# Reshaping a nanobody against a cyclase

The target was a cyclase.

Target sequence: MITLHIENTIADYDAWKAAFDRYDRARRDHHVLAYRISRPVDDPATVHIDLDFDTREDATAFVQVLEKIWQTPLSAGVSSTHAVPELRTLEEATAQPPLMSTPSPEAVQAMKANHAQVD

Starting nanobody: QVQLVESGGGLVQAGGSLRLSCTASGRNVSSYDMAWFRQAPGKEREFLATVNWNGDDIYYMDSVKGRFTISRDKGKNTVYLQMDSLKPEDTAVYYCTAFSPSEDLESYWGQGTQVTVSS

In silico complex, binder last:
């Protein structure tokens, strides 16, 4: 998994988010698998977006799409500066409390299968 | 080439209503998303509302929510802004914009129409 990290300066989060959501089709059509939006607690004028891709090629191609999005009237109307987008590799882990016993591999696999089945 | 032309602006007393129209000429924009902005004298351009290409995803800024209604005609190149309960602070030049959510990301601004709300 490759993540594209994006940082924008914004004036109003709700206005920015409405515009951001307008591009959901562009993200889907360009192979964005998932994304996360976060904001520094002490800096409400900054928004961080992480876009997840299967391949480096898809993530790299999306940088060109993103730069064109930033030039549109709608995007330009709700954001003012953009950091240089950065490709990242992601390692993710859960800090979980100890169990009295380790779940069996079959139980772990069933939990994953049920989650995937719902979508 | 596409041009957007706003109409329906004018002078209205406080508490009154206006309906703005925005029509594309030269090209069909039925697959484009549409938005309304305004700019009051001495202020920065303000995003107001947006509607997606098929009309089923609409967002309003809090400053106009409940008073303004964005809509569009299916199969036509026209978007509307119904403005009710107008206030003197709504006095501005109103702009429509159209943008493509595709990889072309084409976008256009109208020339604007003046709305003046007298007390």
């Amino acid at each position: 998994m490759i993540t594209l990290h994006i940082e924008n300066t914004i004036a109003d989060y709700d206005a920015w988010k409405a515009a951001f959501d307008r591009y959901d089709r562009a993200r889907r059509d360009h192979h964005v698998l998932a994304y996360r939006i976060s904001r520094p607690v002490d800096d409400p004028a900054t928004v961080h977006i992480d876009l997840d891709f299967d391949t480096r090629e898809d993530a790299t191609a999306f940088v060109q799409v993103l730069e064109k999005i930033w030039q549109t009237p709608l995007s330009a109307g709700v954001s003012s500066t953009h950091a240089v987008p950065e490709l990242r590799t992601l390692e993710e882990a859960t800090a979980q409390p100890p169990l009295m016993s380790t779940p069996s591999p079959e139980a772990v696999q069933a939990m994953k299968a049920n989650h995937a089945q719902v979508d | 080439q596409v041009q957007l032309v706003e109409s329906g602006g004018g002078l209205v007393q406080a508490g009154g209503s206006l309906r703005l129209s925005c029509t594309a000429s030269g090209r069909n924009v039925s697959s484009y998303d549409m938005a309304w902005f305004r700019q009051a004298p001495g202020k920065e351009r303000e995003f107001l509302a947006t509607v997606n290409w098929n009309g089923d995803d609409i967002y309003y800024m809090d400053s106009v929510k409940g008073r303004f209604t964005i809509s569009r005609d299916k199969g036509k190149n026209t978007v509307y802004l119904q403005m009710d309960s107008l206030k003197p602070e709504d006095t501005a030049v109103y702009y429509c914009t159209a943008f493509s959510p595709s990889e072309d990301l084409e976008s256009y601004w109208g020339q604007g129409t003046q709305v003046t709300v007298s007390s």

Every structure and binding outcome here was predicted by computation, and none was measured.

## 1. Y59I

Y59I, in the nanobody's CDR2 (numbered sequentially along the chain), was predicted to bind more tightly and became the running best. The tyrosine had rested against target Asp14 and Ala18, whereas isoleucine settled onto Ala15, Ala18 and Ala19. A compact aliphatic side chain probably suited this patch of helical alanines, although contacts also shifted elsewhere, with binder Phe47 and Met61 leaving target Ala15.

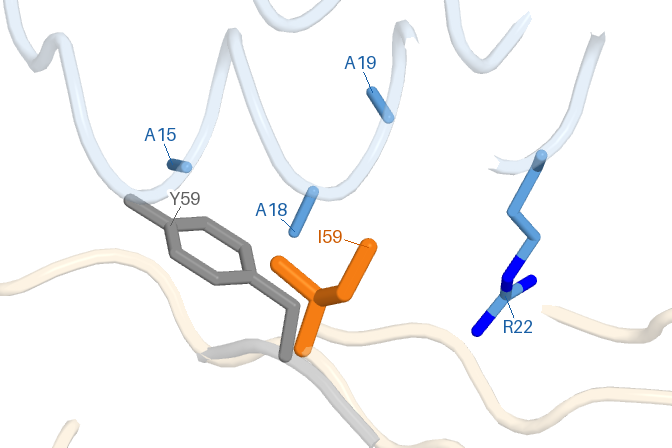
Y59I near target Ala15, Ala18, Ala19 and Arg22, with the old binder laid onto the new pose, the old side chain gray, the new one orange and target residues blue. Each close-up shows one of several predicted models, with close polar atoms joined by dashes; the text follows the consensus of the predictions, so the two can differ.

## 2. V51Q

Predicted affinity fell with V51Q, also in CDR2, so valine stayed. Both residues only grazed target Arg22, but binder Ile59 lost its contact with target Ala19. The polar glutamine may have acted indirectly, by unsettling CDR2.

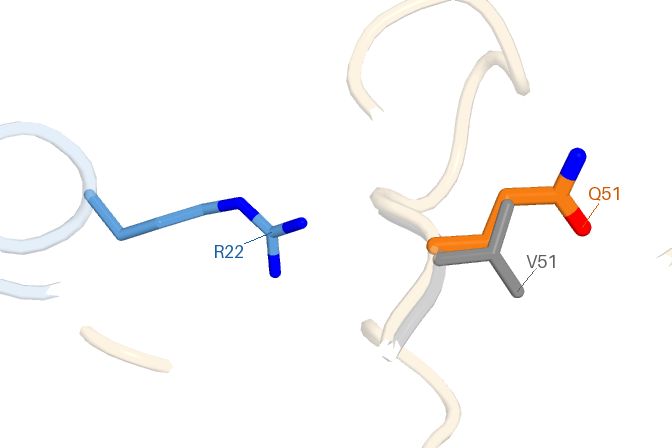
V51Q beside target Arg22.

## 3. V51I

V51I was predicted to be harmless but no real gain, and it was not kept. Isoleucine made as little contact with target Arg22 as valine had. Together with the previous step, this suggested that position 51 preferred a hydrophobic residue for the binder's own structure.

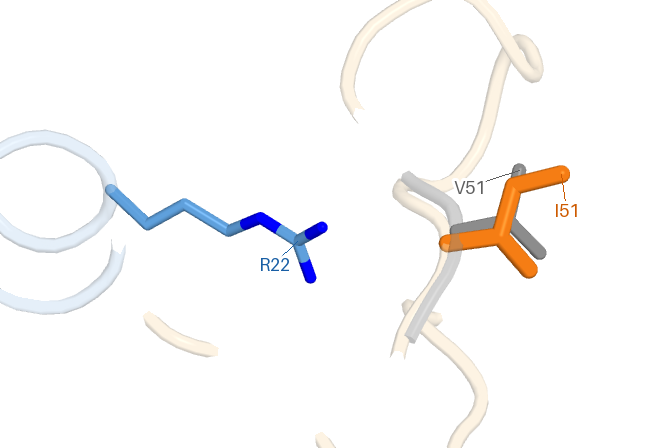
V51I beside target Arg22.

## 4. D33W

In CDR1, D33W left predicted affinity about level, and the running best stood. Tryptophan still lay against target Arg22 but gave up the aspartate's salt bridge, and binder Thr50 and Asp57 each lost a hydrogen bond to that arginine. New packing of binder Ile59 on target Leu74 and binder Ser102 on target Arg25 may have compensated, as may the separation of binder Glu103 from the similarly charged target Asp29.

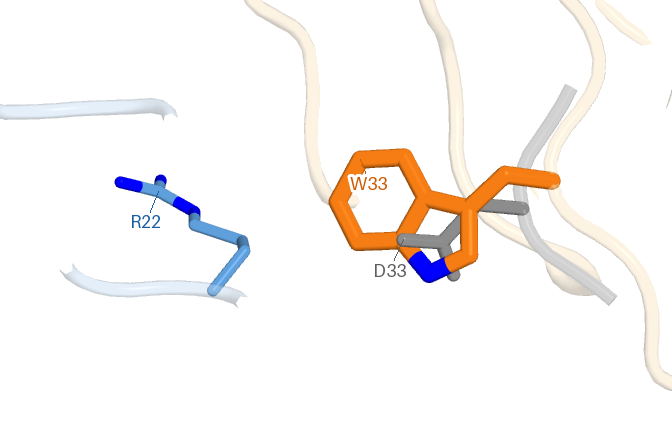
D33W with target Arg22.

## 5. T50W

The CDR2 change T50W was predicted to bind far more weakly and was dropped. Threonine had both touched and hydrogen-bonded to target Arg22. Tryptophan kept the touch and reached target Leu74, but that hydrogen bond disappeared, along with the one from binder Asp57's backbone. The large ring probably crowded the polar groups around the arginine.

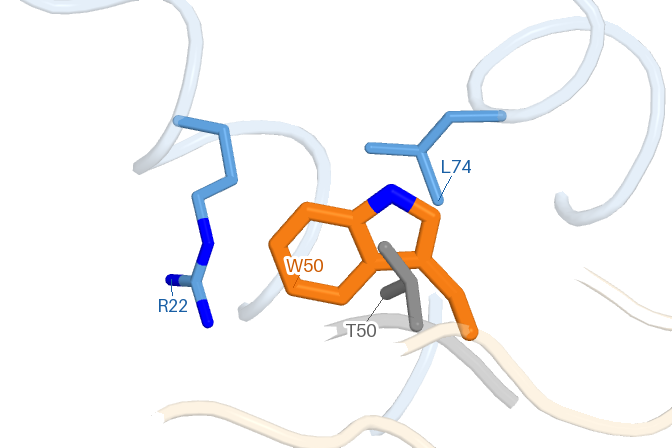
T50W with target Arg22 and Leu74.

## 6. E103S

With E103S, in CDR3, predicted affinity rose, giving a new running best. Glutamate had placed a negative charge near target Asp29, while serine merely brushed Asp29 and His30. Since no substantial contact appeared, relief of charge repulsion was the likeliest explanation.

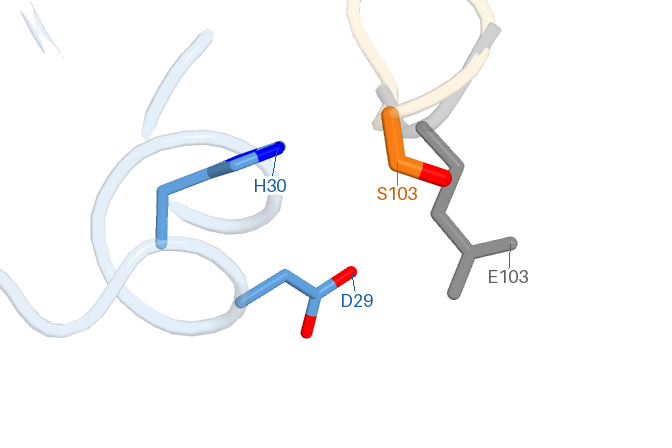
E103S near target Asp29 and His30.

## 7. D57F

D57F, in CDR2, was predicted to be very harmful and was discarded. Aspartate had held target Arg22 through a salt bridge and a backbone hydrogen bond. Phenylalanine offered only packing against target Ala18 and Arg22, and binder Thr50 lost its grip on the arginine too. Nonpolar surface was apparently a poor substitute for the charge pair.

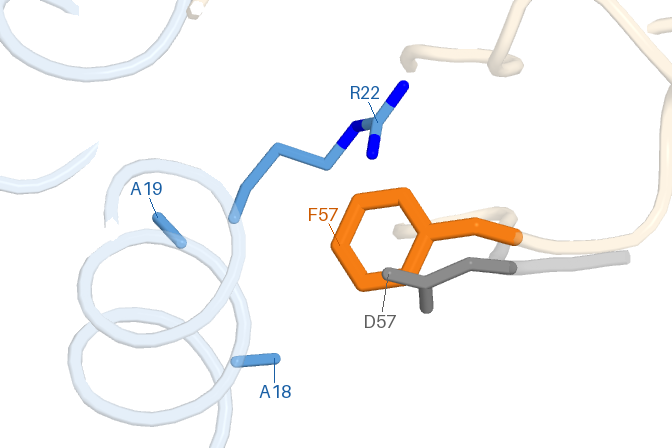
D57F with target Ala18, Ala19 and Arg22.

## 8. S102D

The design carrying S102D in CDR3 was predicted to bind worse, so serine remained. Serine had scarcely reached target Ala26, whereas aspartate formed a salt bridge with target Arg25. The contacts did not explain the decline, though an exposed salt bridge often repays little of the cost of shedding water.

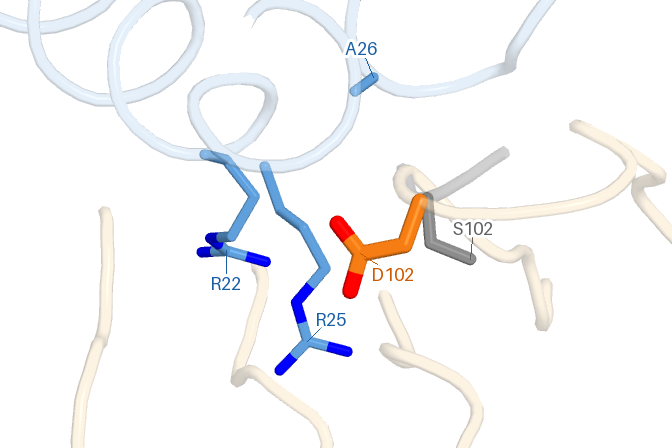
S102D near target Arg22, Arg25 and Ala26.

## 9. T97Y

Predicted affinity fell sharply with T97Y, at the base of CDR3, and the change was rejected. Either residue met target Pro73, but with tyrosine, binder Phe37, Phe99 and Leu105 lost their respective contacts with target Gly77, Pro73 and Thr72. The bulkier side chain seemed to wedge the surfaces apart.

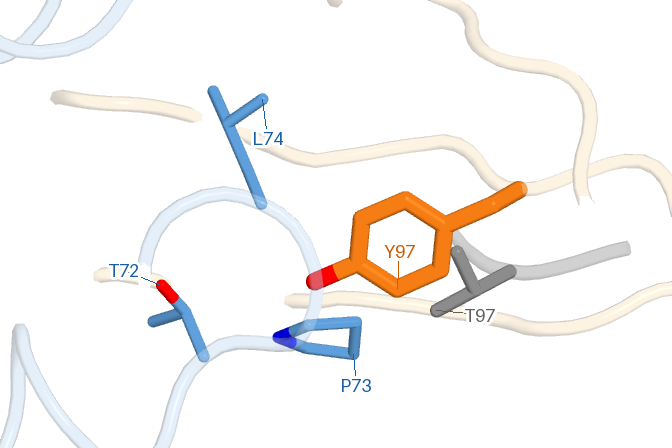
T97Y with target Thr72, Pro73 and Leu74.

## 10. L105E

L105E, further along CDR3, was predicted to bind more weakly and was not carried forward. Leucine had nestled among target Tyr23, Lys68, Ile69 and Thr72, while glutamate found no steady partner, even with the lysine in that patch. Binder Asp33 and Pro101 also lost packing, and a new backbone hydrogen bond from binder Asp62 to target Asp12 evidently fell short of compensating. The site appeared to favor a hydrophobic side chain.

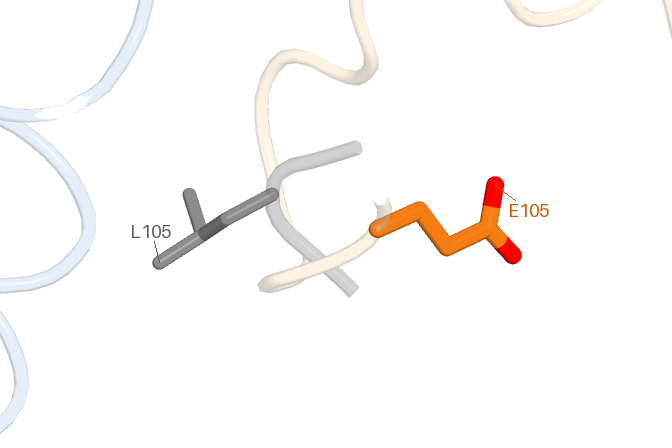
L105E, with the old binder laid onto the new pose and no target residue close enough to draw.

## 11. P101T

The CDR3 change P101T was predicted to be helpful and joined the running best. Threonine preserved proline's packing against target Arg22 and Tyr23 and added a hydrogen bond to the Arg22 backbone, which proline could not donate. The backbone of binder Thr50 also bonded to Arg22, while target Lys68 gained a backbone hydrogen bond from binder Asp104 and a salt bridge from binder Glu106. Removing the rigid proline may have let the loop seat itself better.

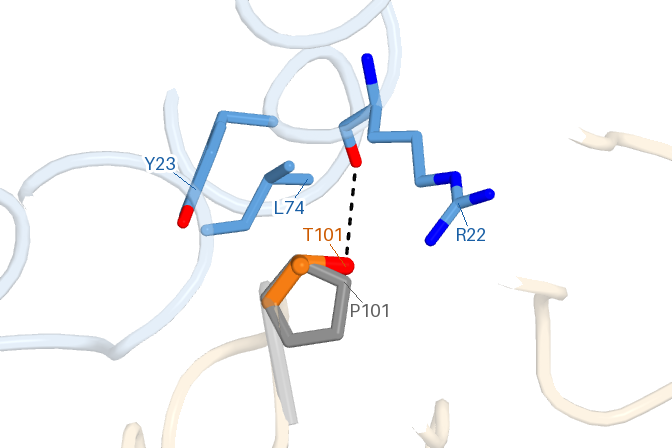
P101T with target Arg22, Tyr23 and Leu74.

## 12. S107R

S107R, near the end of CDR3, was predicted to bind worse and was set aside. Arginine retained serine's contact with target Pro73 and added packing and hydrogen bonds at target Gln71, while binder Ser103 bonded to target Asp29. However, binder Glu106 lost its salt bridge to target Lys68, and binder Thr50 its backbone bond to target Arg22. Those losses may have outweighed the gains.

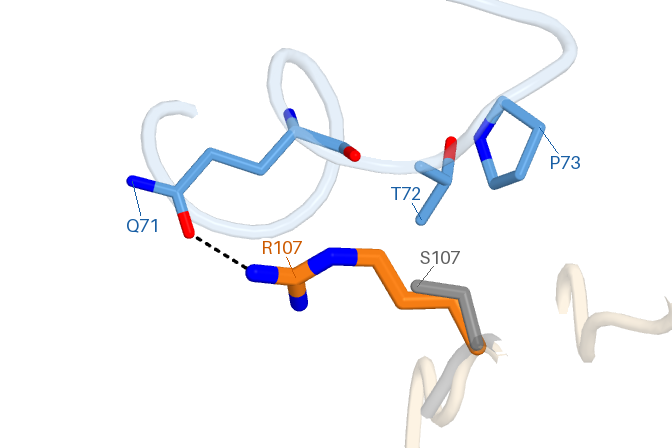
S107R near target Gln71, Thr72 and Pro73.

## 13. D57I

Back in CDR2, D57I was predicted to bind much more weakly, and aspartate stayed. Isoleucine touched target Arg22 without the former salt bridge or backbone hydrogen bond. Binder Thr50 lost its hydrogen bonds to the arginine, and binder Asp33 its packing there. As with phenylalanine, removing this acid seemed to loosen the whole cluster.

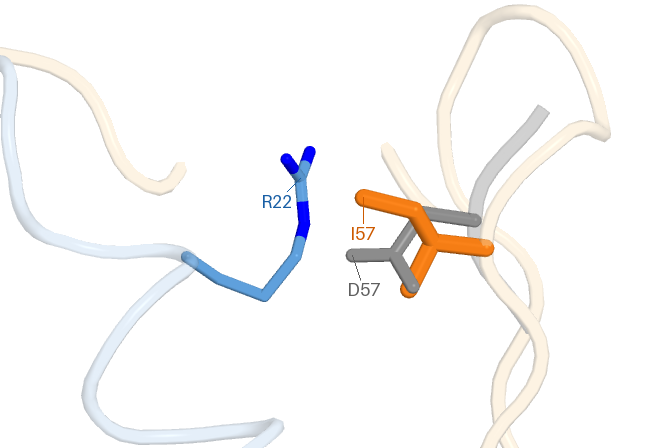
D57I beside target Arg22.

## 14. D33Y

D33Y, in CDR1, brought a steep fall in predicted affinity and was not kept. Tyrosine lay against target Arg22 with no salt bridge, and although binder Ile59 now reached the arginine, binder Thr50 lost both its hydrogen bonds and its packing there. Lost charge alone was an incomplete explanation, because tryptophan had been tolerated in an earlier running best.

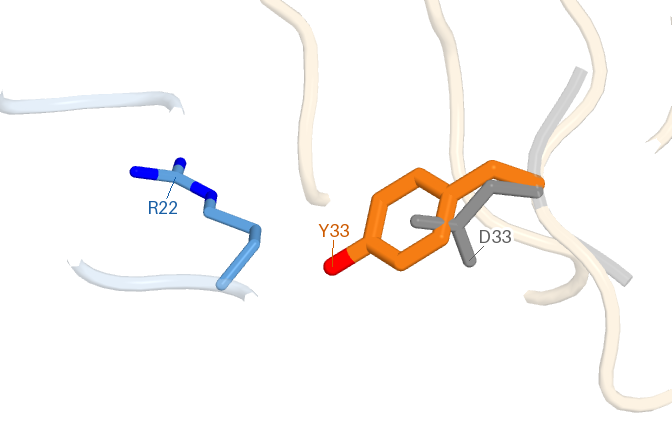
D33Y beside target Arg22.

## 15. D33L

D33L was predicted to bind far worse, leaving the running best unchanged. Leucine kept contact with target Arg22 but forfeited the salt bridge, and binder Thr50 again let go of the arginine. New contacts between binder Ser103 and target Asp29 did not rescue it. Tryptophan had spared Thr50's packing, which might explain its milder outcome, though the different backgrounds blurred the comparison.

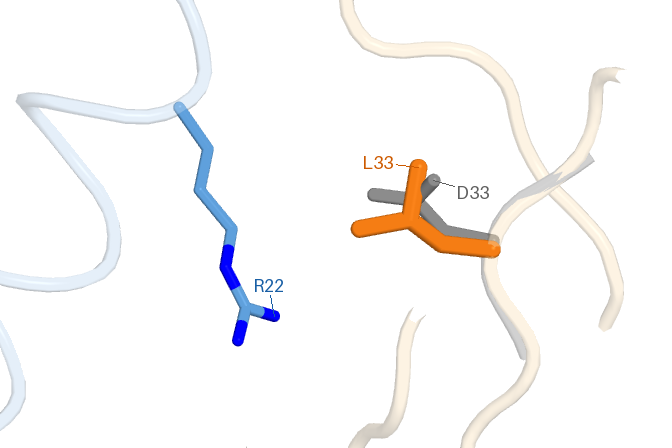
D33L with target Arg22.

## 16. D57E

With D57E, predicted binding was essentially unchanged, and aspartate was retained. Glutamate reproduced both the salt bridge and the backbone hydrogen bond to target Arg22, and only binder Thr50's backbone bond was lost. Set against phenylalanine and isoleucine, this suggested that negative charge mattered more here than exact length.

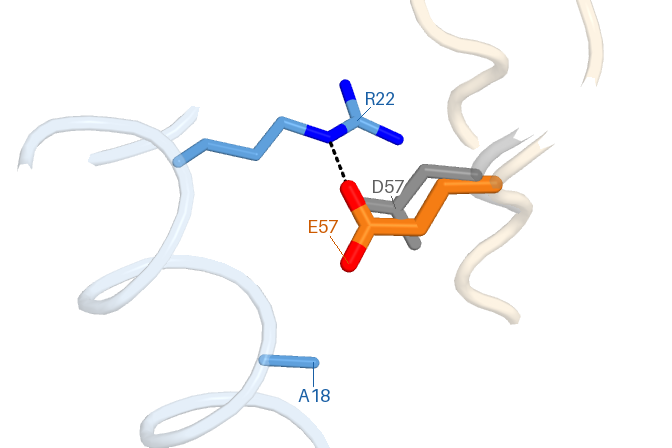
D57E with target Ala18 and Arg22.

## 17. N52L

N52L, in CDR2, was predicted to be strongly harmful and was dropped. Leucine contacted target Arg22 just as asparagine had, yet binder Thr50 lost its hydrogen bonds to that residue and binder Asp33 its packing. A nonpolar side chain, even one of similar size, probably disturbed the arginine's polar surroundings.

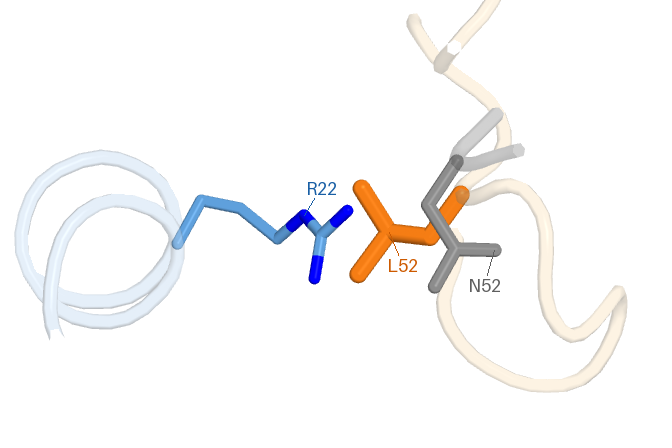
N52L beside target Arg22.

## The final design and what the target favored

The best design combined Y59I+E103S+P101T. It was predicted to bind far more tightly than the starting nanobody, and its interface was modelled with confidence.

Final sequence: QVQLVESGGGLVQAGGSLRLSCTASGRNVSSYDMAWFRQAPGKEREFLATVNWNGDDIIYMDSVKGRFTISRDKGKNTVYLQMDSLKPEDTAVYYCTAFSTSSDLESYWGQGTQVTVSS

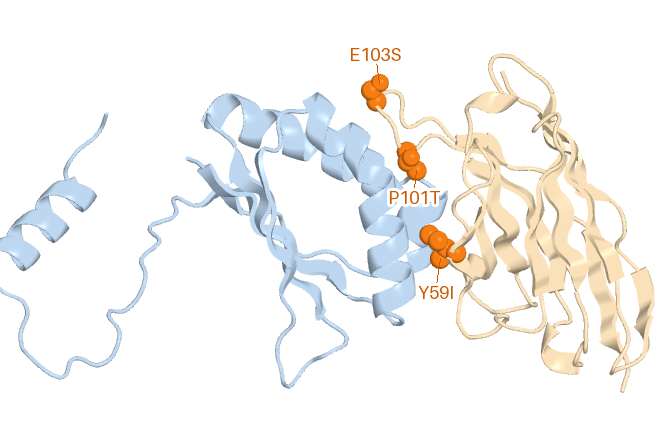
The final complex, with the target pale blue, the binder pale orange and the side chains of Y59I+E103S+P101T as orange spheres.

Above all, the predictions favored a polar cradle for target Arg22, built from binder Asp33, Thr50, Asn52, Asp57 and Thr101. They called for an acid at position 57, small polar residues at 50 and 52, and a hydrogen-bonding threonine at 101. Aspartate was the safe choice at 33, where only tryptophan matched it among the replacements tried.

Around that cradle they favored close-fitting nonpolar contacts: binder Ile59 on the target's alanines, binder Leu105 beside target Tyr23 and Ile69, and a small residue at 97 against target Pro73. Binder Phe37, Phe47, Phe99 and Trp109 covered the target's stretch from Pro73 to Val78, though they were never varied. Serine was preferred at binder positions 102, 103 and 107, and an aliphatic residue at 51.

The predictions argued against large rings at 50 and 97, nonpolar residues at 52 and 57, and acids at 102, 103 and 105. An added contact was seldom a predicted gain when it came at the expense of the bonds around target Arg22.